Biochemist: The starting design is a nanobody against a PIN domain-containing protein from a Cyclobacteriaceae bacterium.

Target: MEKLFLDTNLLLDFVLDRKPFSDQAERIIQLRFTHKKRLFTSALSIANVAYVVRKAGQNPFQVIAEMMDWVEIVNLTKAEFSQTIKSTFKDFEDALQFYTALEVGADVIITRDLKDFSSSSIPVNSPTQYLRTIKE

Nanobody, numbered sequentially: QVQLQESGGGLVQPGGSLRLSCAASGSISGVWKMGWYRQTPGNQRELVATIFGVGNTRYADSLKGRFTISRENAENTVYLQMNSLKPEDTAIYYCKYEIKSGEYDLDTYWGQGTQVTVSS

Predicted structure:
């Protein structure tokens, strides 16, 4: 099964129904069931989602419990931090997310912010770009 | 097996309101998504609204603000509140349930449809 690594903003676009992006985010997530795609995100992204949805007036325990039905969470260890420190990424968090995607063996990173992952050795697609590669 | 029972359709004047309901019964292992679709003669079914899990909702853009989808977890029931109805809302309305049948599998169930007619 192909492994898709989902960035924090894609998750928030879906969970908070952030237009115009939420439709594409939903279509990516549905690929779990329509095309048997494995969906991954980092423990850091999950913590960020919990913080943001709380600020938006939602219950983060309930939101995260539901997200775990469709996204697999990748742990952060010292290894990812060590690799991040040695990286050529401009942003520490982006590097950390990249090395987390690398740890799980992601085939593609899905993000609206392509420039943030310009140093990535993993293919980086927007939701729109990736969906164009999907039949039907 | 899962059975869906729709209710709440009928004839209403322009500007009126209707509340559709759809109750699911049978062997329900976990509901992924519930929704409402509608169909006019000669056209494909089109999305009206969907609701995920604890309340993520999505609406057809032209219907936002007039229609509200909601759910009752204890009875596996989904509702569609339709306000400010227009003649163009005349259609057969179908409920749809997507129910988990495996880690990567969903089974889809459709209701029989309920007629909504908006006419003066």
């Amino acid at each position: 099964m192909e492994k898709l690594f989902l960035d924090t903003n894609l998750l928030l676009d879906f969970v908070l129904d952030r237009k115009p992006f939420s439709d594409q985010a939903e279509r990516i997530i549905q690929l779990r069931f329509t095309h048997k795609k494995r969906l991954f995100t980092s423990a850091l992204s999950i913590a960020n989602v919990a913080y943001v949805v709380r600020k938006a007036g939602q219950n983060p325990f309930q939101v995260i419990a539901e997200m775990m039905d469709w996204v697999e969470i990748v742990n952060l260890t010292k290894a990812e931090f060590s690799q991040t420190i040695k990286s050529t990424f401009k942003d520490f968090e982006d590097a950390l997310q990249f090395y987390t995607a690398l740890e799980v063996g992601a085939d593609v990173i899905i993000t609206r912010d392509l420039k943030d992952f310009s140093s990535s050795s993993i293919p980086v697609n927007s939701p729109t770009q990736y969906l164009r590669t999907i039949k039907e | 097996q899962v059975q869906l029972q729709e209710s709440g359709g009928g004839l209403v004047q322009p500007g009126g309101s209707l509340r559709l309901s759809c109750a699911a019964s049978g062997s329900i292992s976990g509901v992924w998504k519930m929704g409402w679709y509608r169909q006019t003669p000669g056209n494909q079914r089109e999305l009206v609204a969907t609701i995920f899990g604890v309340g993520n909702t999505r609406y057809a853009d032209s219907l936002k603000g007039r229609f509200t989808i909601s759910r009752e977890n204890a009875e596996n029931t989904v509702y569609l509140q339709m306000n400010s109805l227009k003649p163009e809302d005349t259609a057969i309305y179908y409920c749809k349930y997507e129910i988990k049948s495996g880690e990567y599998d969903l089974d889809t169930y459709w209701g029989q449809g309920t007629q909504v007619t908006v006419s003066s």

How does it sit?

Structural biologist: All structures and binding effects here are computed estimates, not measurements. In CDR1, Trp32 rests against target Ile29, Phe33 and Trp70, and Lys33 pairs with target Glu26. In CDR2, Phe52 meets target Phe14 and Glu26, Val54 meets target Gln62 and Glu66, and Arg58 pairs with target Asp23 and Glu26. CDR3 forms salt bridges from Lys100, Glu103 and Asp105 to target Asp69, Arg32 and Lys36, respectively. Its Tyr104 lies against target Met1, Arg32 and Arg38, and Leu106 against target Phe33.

Biochemist: Call the best design so far the template. Is p.Gly53Asp + p.Lys100Gly + p.Tyr104Phe an upgrade?

Structural biologist: No, a predicted downgrade. Asp53 pairs with target Arg32, but the pose shifts. Binder positions 100 and 103 lose their salt bridges, and Phe104 moves over to target His35.

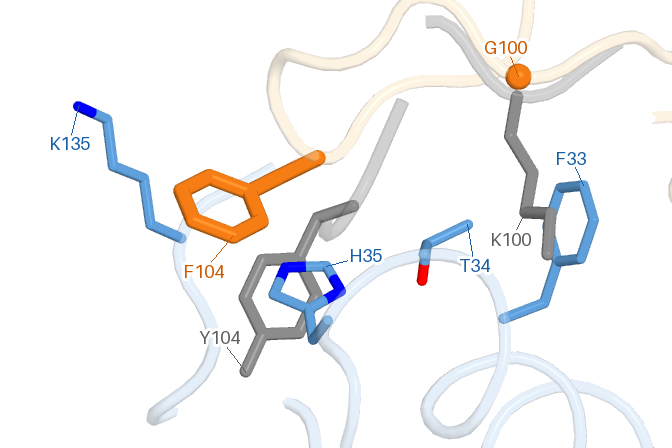
Mutations p.Tyr104Phe and p.Lys100Gly near target Phe33 and His35, with the old binder overlaid on the new pose (old side chains gray, new orange, target blue). The close-ups each come from a single predicted structure, whose polar contacts are dashed; the text counts only contacts that most of the models share.

Biochemist: How would p.Lys33Gly + p.Lys100Pro change the interaction?

Structural biologist: It is predicted to weaken it greatly, and no reliable pose emerges. Removing the lysines that pair with target Glu26 and Asp69 may strip away important electrostatic anchors.

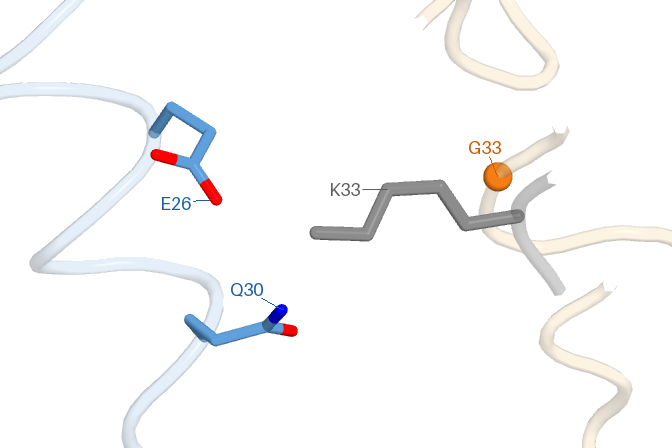
Mutation p.Lys33Gly beside target Glu26 and Gln30.

Biochemist: Is the p.Gly53Arg + p.Arg58Tyr + p.Asp105His candidate predicted to bind more weakly than the template, or more strongly?

Structural biologist: More weakly, by prediction. Arg53 reaches target Glu66 and Asp69, but Tyr58 and His105 cannot keep their predecessors' salt bridges. Binder Lys33 and Lys100 lose theirs too.

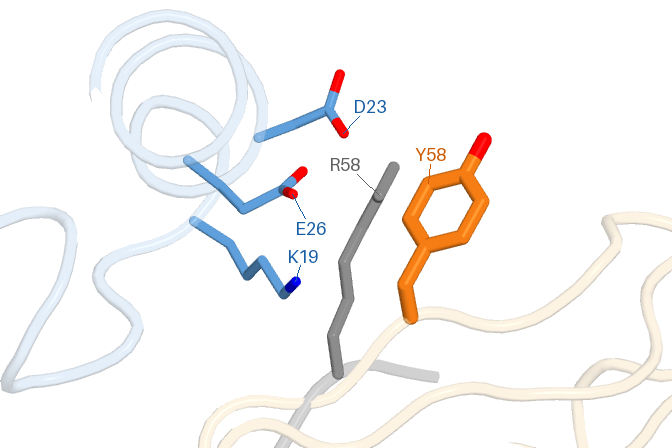
Mutation p.Arg58Tyr beside target Lys19, Asp23 and Glu26.

Biochemist: Is the p.Tyr104Gly + p.Leu106Met candidate predicted to be a stronger binder?

Structural biologist: No, it is modelled as weaker. Met106 still covers target Phe33, but Gly104 has no ring to lay against target Met1, Arg32 and Arg38, the likelier cause. Binder Glu103 also lets go of target Arg32.

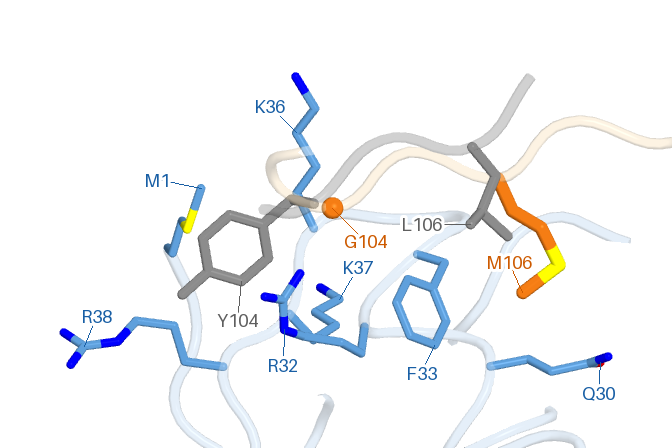
Mutations p.Tyr104Gly and p.Leu106Met near target Met1, Arg32, Phe33 and Arg38.

Biochemist: Is p.Gly53Phe + p.Arg58Gln + p.Leu106Arg expected to increase affinity?

Structural biologist: No, a large decrease is expected, and the placement becomes uncertain. Gln58 lacks the charge to pair with target Asp23 and Glu26, while Arg106 brings charge where leucine met target Phe33. Any of the mutations could be responsible.

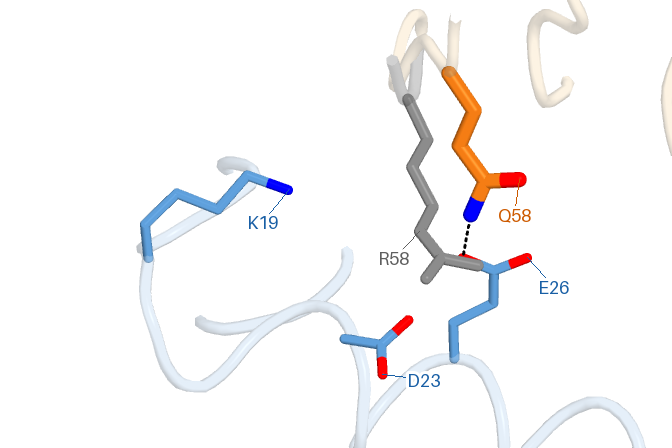
Mutation p.Arg58Gln near target Asp23 and Glu26.

Biochemist: Is p.Asn56Asp + p.Tyr104Phe + p.Leu106Gly an improvement?

Structural biologist: No, it is predicted to be a big step backward, without a dependable pose. Gly106 removes the side chain covering target Phe33, and Asp56 may put a charge beside nonpolar target Phe14 and Val15.

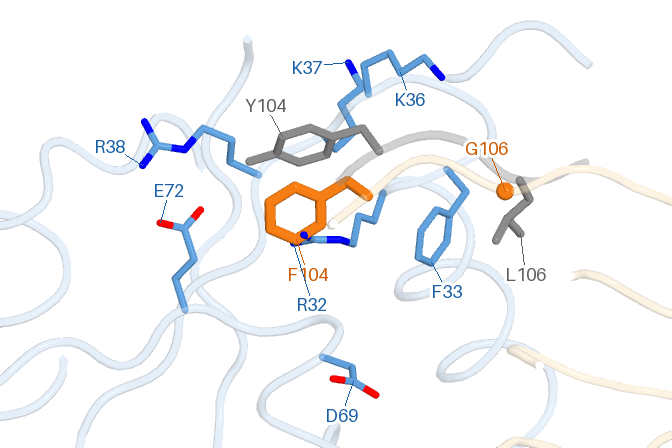
Mutations p.Tyr104Phe and p.Leu106Gly, overlaid on the earlier pose near target Arg32, Phe33 and Arg38.

Biochemist: Is p.Phe52Tyr + p.Gly53Tyr + p.Leu106Tyr an upgrade?

Structural biologist: No, a severe predicted downgrade. The added bulk might crowd target Phe14, Glu66 or Phe33, but the pose is too uncertain to tell.

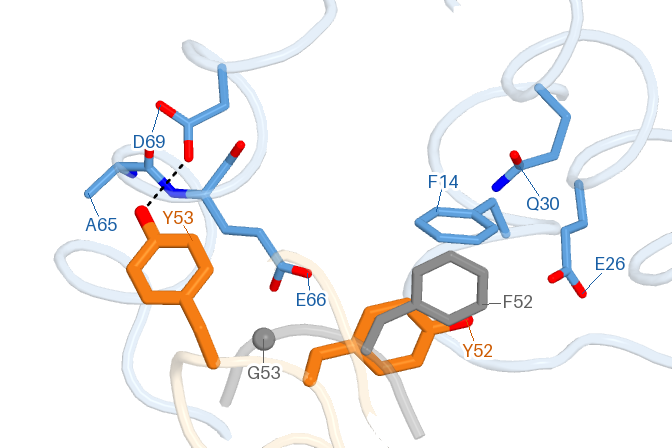
Mutations p.Phe52Tyr and p.Gly53Tyr near target Phe14, Glu26 and Glu66.

Biochemist: How would p.Trp32Phe + p.Thr57Tyr change the interaction?

Structural biologist: Predicted binding hardly changes. Phe32 keeps target Phe33 and Trp70, trading Ile29 for Asp69, so a smaller aromatic seems adequate. Tyr57, like the threonine, only grazes target Asp17, and also brushes Lys19.

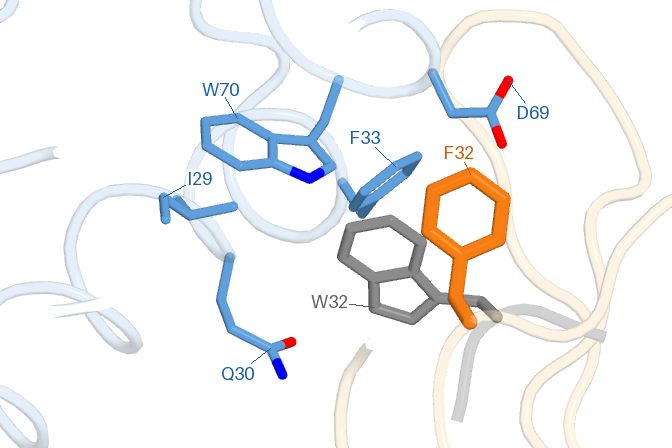
Mutation p.Trp32Phe among target Ile29, Phe33, Asp69 and Trp70.

Biochemist: With p.Gly53Arg alone, is the candidate expected to bind more weakly or more strongly?

Structural biologist: Probably neither; the predictions are roughly equal. Where glycine scarcely reached, arginine lies along target Glu66 and pairs with Asp69. Binder Lys100 already engages that aspartate, so another partner may add little.

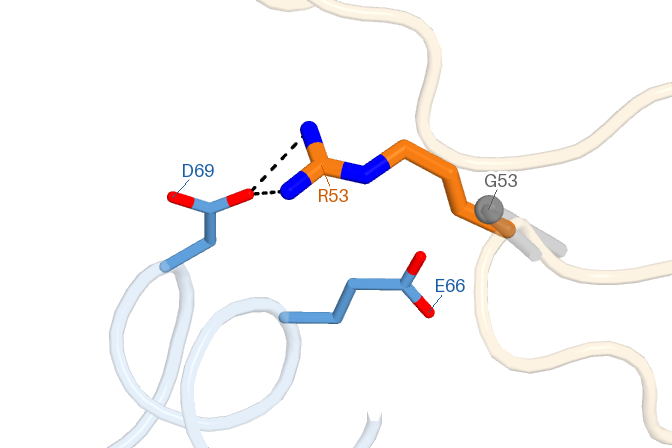
Mutation p.Gly53Arg beside target Glu66 and Asp69.

Biochemist: Is the p.Asn56Trp candidate predicted to be a stronger binder?

Structural biologist: Yes, it is computed to be stronger and becomes the template. Asparagine only skimmed target Phe14 and Val15. Tryptophan covers both, reaches target Val63 and hydrogen-bonds to target Gln58. Its broad ring plausibly buries nonpolar surface while still offering a polar NH.

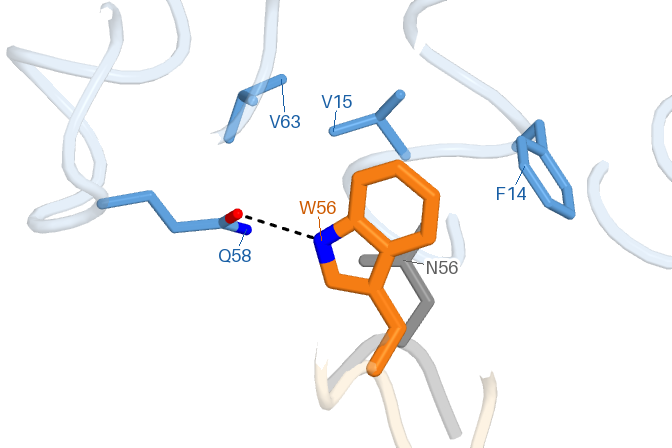
Mutation p.Asn56Trp among target Phe14, Val15, Gln58 and Val63.

Biochemist: Is p.Glu103Pro + p.Tyr104Phe expected to increase affinity?

Structural biologist: Yes, an increase is expected, and both carry forward. Pro103 gives up the salt bridge to target Arg32 but keeps the backbone hydrogen bond. Phe104 retains tyrosine's packing and makes a backbone hydrogen bond with target Lys36, while binder Trp32 gains target Phe14. Proline may steady the loop, though neither mutation is isolated.

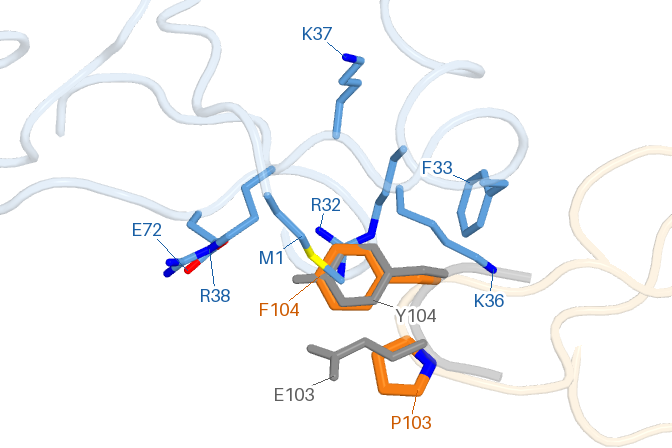
Mutations p.Glu103Pro and p.Tyr104Phe near target Met1, Arg32, Lys36 and Arg38.

Biochemist: Is p.Arg58Lys an improvement?

Structural biologist: No, a predicted step backward. In this template, Arg58 lies against target Asp17, pairs with it and hydrogen-bonds to the backbone of target Phe14. Lysine turns to target Asp23 and Glu26 instead. Charge alone seems insufficient; arginine's flat, forked tip may matter.

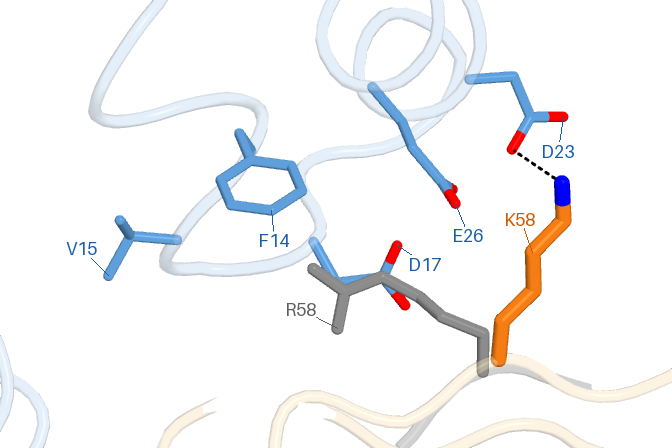
Mutation p.Arg58Lys near target Phe14, Asp17, Asp23 and Glu26.

Biochemist: Is p.Trp56Leu + p.Phe104Tyr + p.Asp105Gly an upgrade?

Structural biologist: No, a large predicted downgrade. Of tryptophan's contacts, Leu56 keeps only target Phe14, and Gly105 loses the salt bridge to target Lys36. Tyr104 preserves the ring's packing, though not the backbone hydrogen bond, so the other mutations look more suspect.

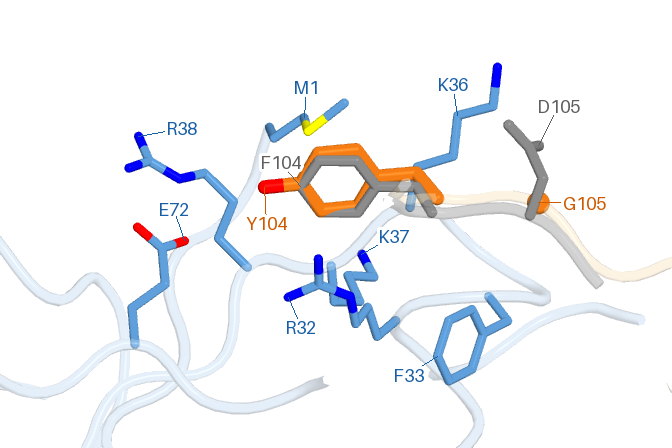
Mutations p.Phe104Tyr and p.Asp105Gly near target Arg32, Phe33, Lys36 and Arg38.

Biochemist: How would p.Arg58Lys + p.Lys100Tyr change the interaction?

Structural biologist: It is expected to weaken it sharply. Lys58 again abandons target Phe14 and Asp17. Tyr100 leans on target Phe33 and Asp69 but forfeits lysine's salt bridges to target Glu66 and Asp69. Binder Trp56 also loses its hydrogen bond to target Gln58.

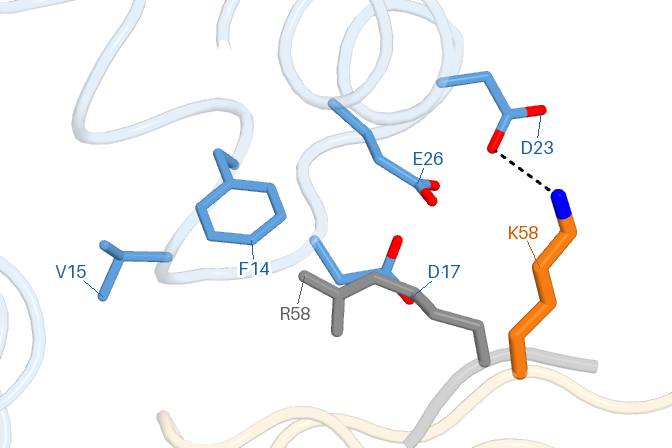
Mutation p.Arg58Lys near target Phe14, Asp17 and Asp23.

Biochemist: With p.Lys100Tyr alone, is the candidate predicted to bind more weakly or more strongly?

Structural biologist: More weakly, as modelled, though less drastically than the pair. The same salt bridges go, and binder Trp32 loses target Phe33 as the tyrosine settles against it. This acidic patch appears to prefer a positive charge to another ring.

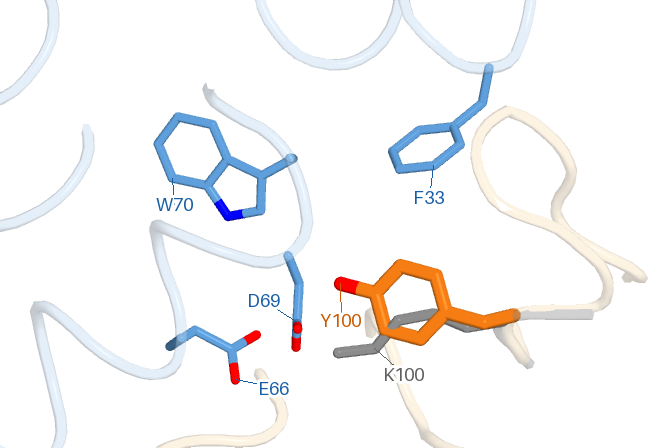
Mutation p.Lys100Tyr near target Phe33, Glu66 and Asp69.

Biochemist: Is the p.Trp56Asn + p.Lys100Pro + p.Phe104Tyr candidate predicted to be a stronger binder?

Structural biologist: No, it is modelled as far weaker. Asn56 swaps broad packing for a hydrogen bond to the backbone of target Phe14, and Pro100 makes no lasting contact. Tyr104 keeps most of its site, so undoing those other anchors probably explains the fall.

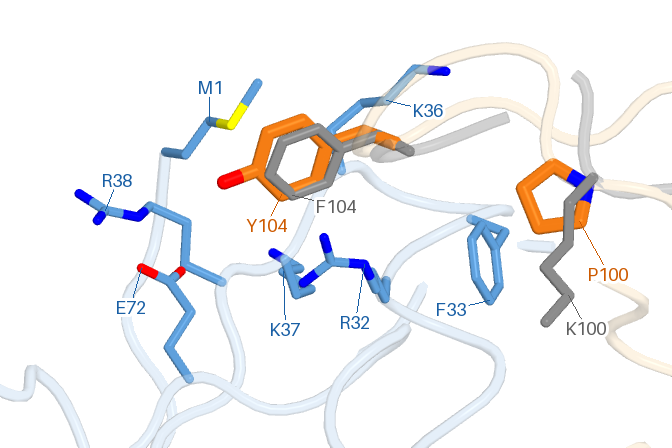
Mutations p.Phe104Tyr and p.Lys100Pro, shown with target Arg32, Phe33, Lys36 and Arg38.

Biochemist: Is p.Trp56Tyr + p.Asp105Gln expected to increase affinity?

Structural biologist: No, a decrease is expected. Tyr56 still covers target Phe14, Val15 and Val63 but misses Gln58 and Glu66. Neutral Gln105 loses the salt bridge to target Lys36, and binder Arg58 drifts toward the like charge of target Lys19.

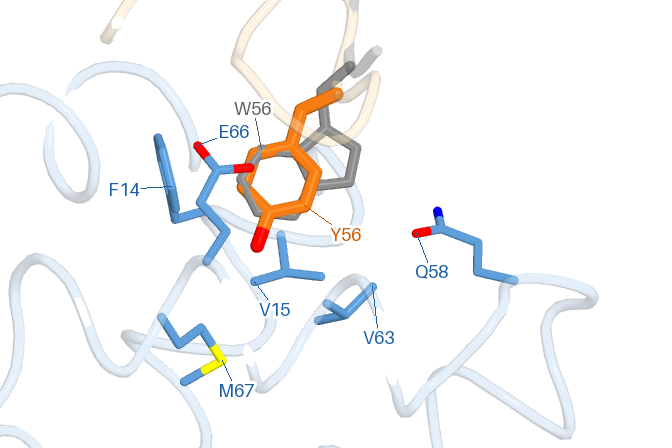
Mutation p.Trp56Tyr among target Phe14, Val15, Gln58 and Val63.

Biochemist: Is p.Val54Ile + p.Phe104Tyr + p.Thr108Ile an improvement?

Structural biologist: Yes, a predicted improvement, and all three are kept. Ile54 stays against target Glu66 and trades Gln62 for Val63, a good nonpolar match. Binder Trp32 gains a hydrogen bond to target Gln30. Tyr104 repeats phenylalanine's contacts, and position 108 has no persistent contact before or after. Ile54 is a plausible contributor, but credit cannot be assigned.

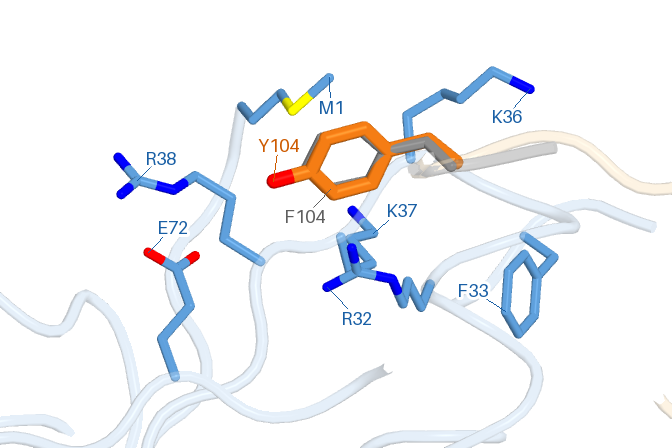
Mutation p.Phe104Tyr among target Met1, Arg32, Lys36 and Arg38.

Biochemist: Which design is best overall?

Structural biologist: That last candidate, which amounts to p.Val54Ile + p.Asn56Trp + p.Glu103Pro + p.Thr108Ile. It is predicted to bind far better than the start, with a confidently modelled interface.

Final sequence: QVQLQESGGGLVQPGGSLRLSCAASGSISGVWKMGWYRQTPGNQRELVATIFGIGWTRYADSLKGRFTISRENAENTVYLQMNSLKPEDTAIYYCKYEIKSGPYDLDIYWGQGTQVTVSS

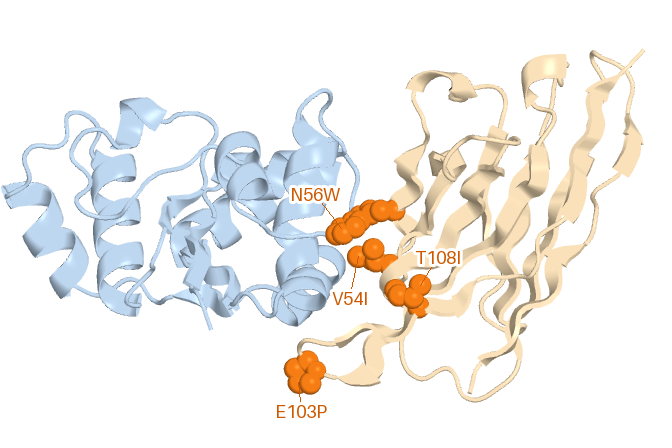
The whole final complex, with the target pale blue, the binder pale orange and side chains that differ from the start as orange spheres.

Biochemist: So what does this target want from a binder?

Structural biologist: The predictions favor nonpolar coverage bordered by matched charges. The clearest case is tryptophan at binder position 56, over target Phe14, Val15 and Val63, with Phe52 and Ile54 nearby. Binder position 32 suits an aromatic against target Phe33 and Trp70, and position 106 a hydrophobic side chain such as leucine. At binder position 104, either tyrosine or phenylalanine fits against target Met1, Arg32, Lys36 and Arg38, and proline at 103 keeps the backbone bond to Arg32.

Among charges, they favor binder Arg58 for target Asp17 and Lys100 for target Asp69. Binder Lys33 for target Glu26 and Asp105 for target Lys36 also look worth keeping, though neither is changed alone. They argue against shrinking Trp56, reducing 104 or 106 to glycine, substituting lysine for Arg58, or trading Lys100's charge for an aromatic ring.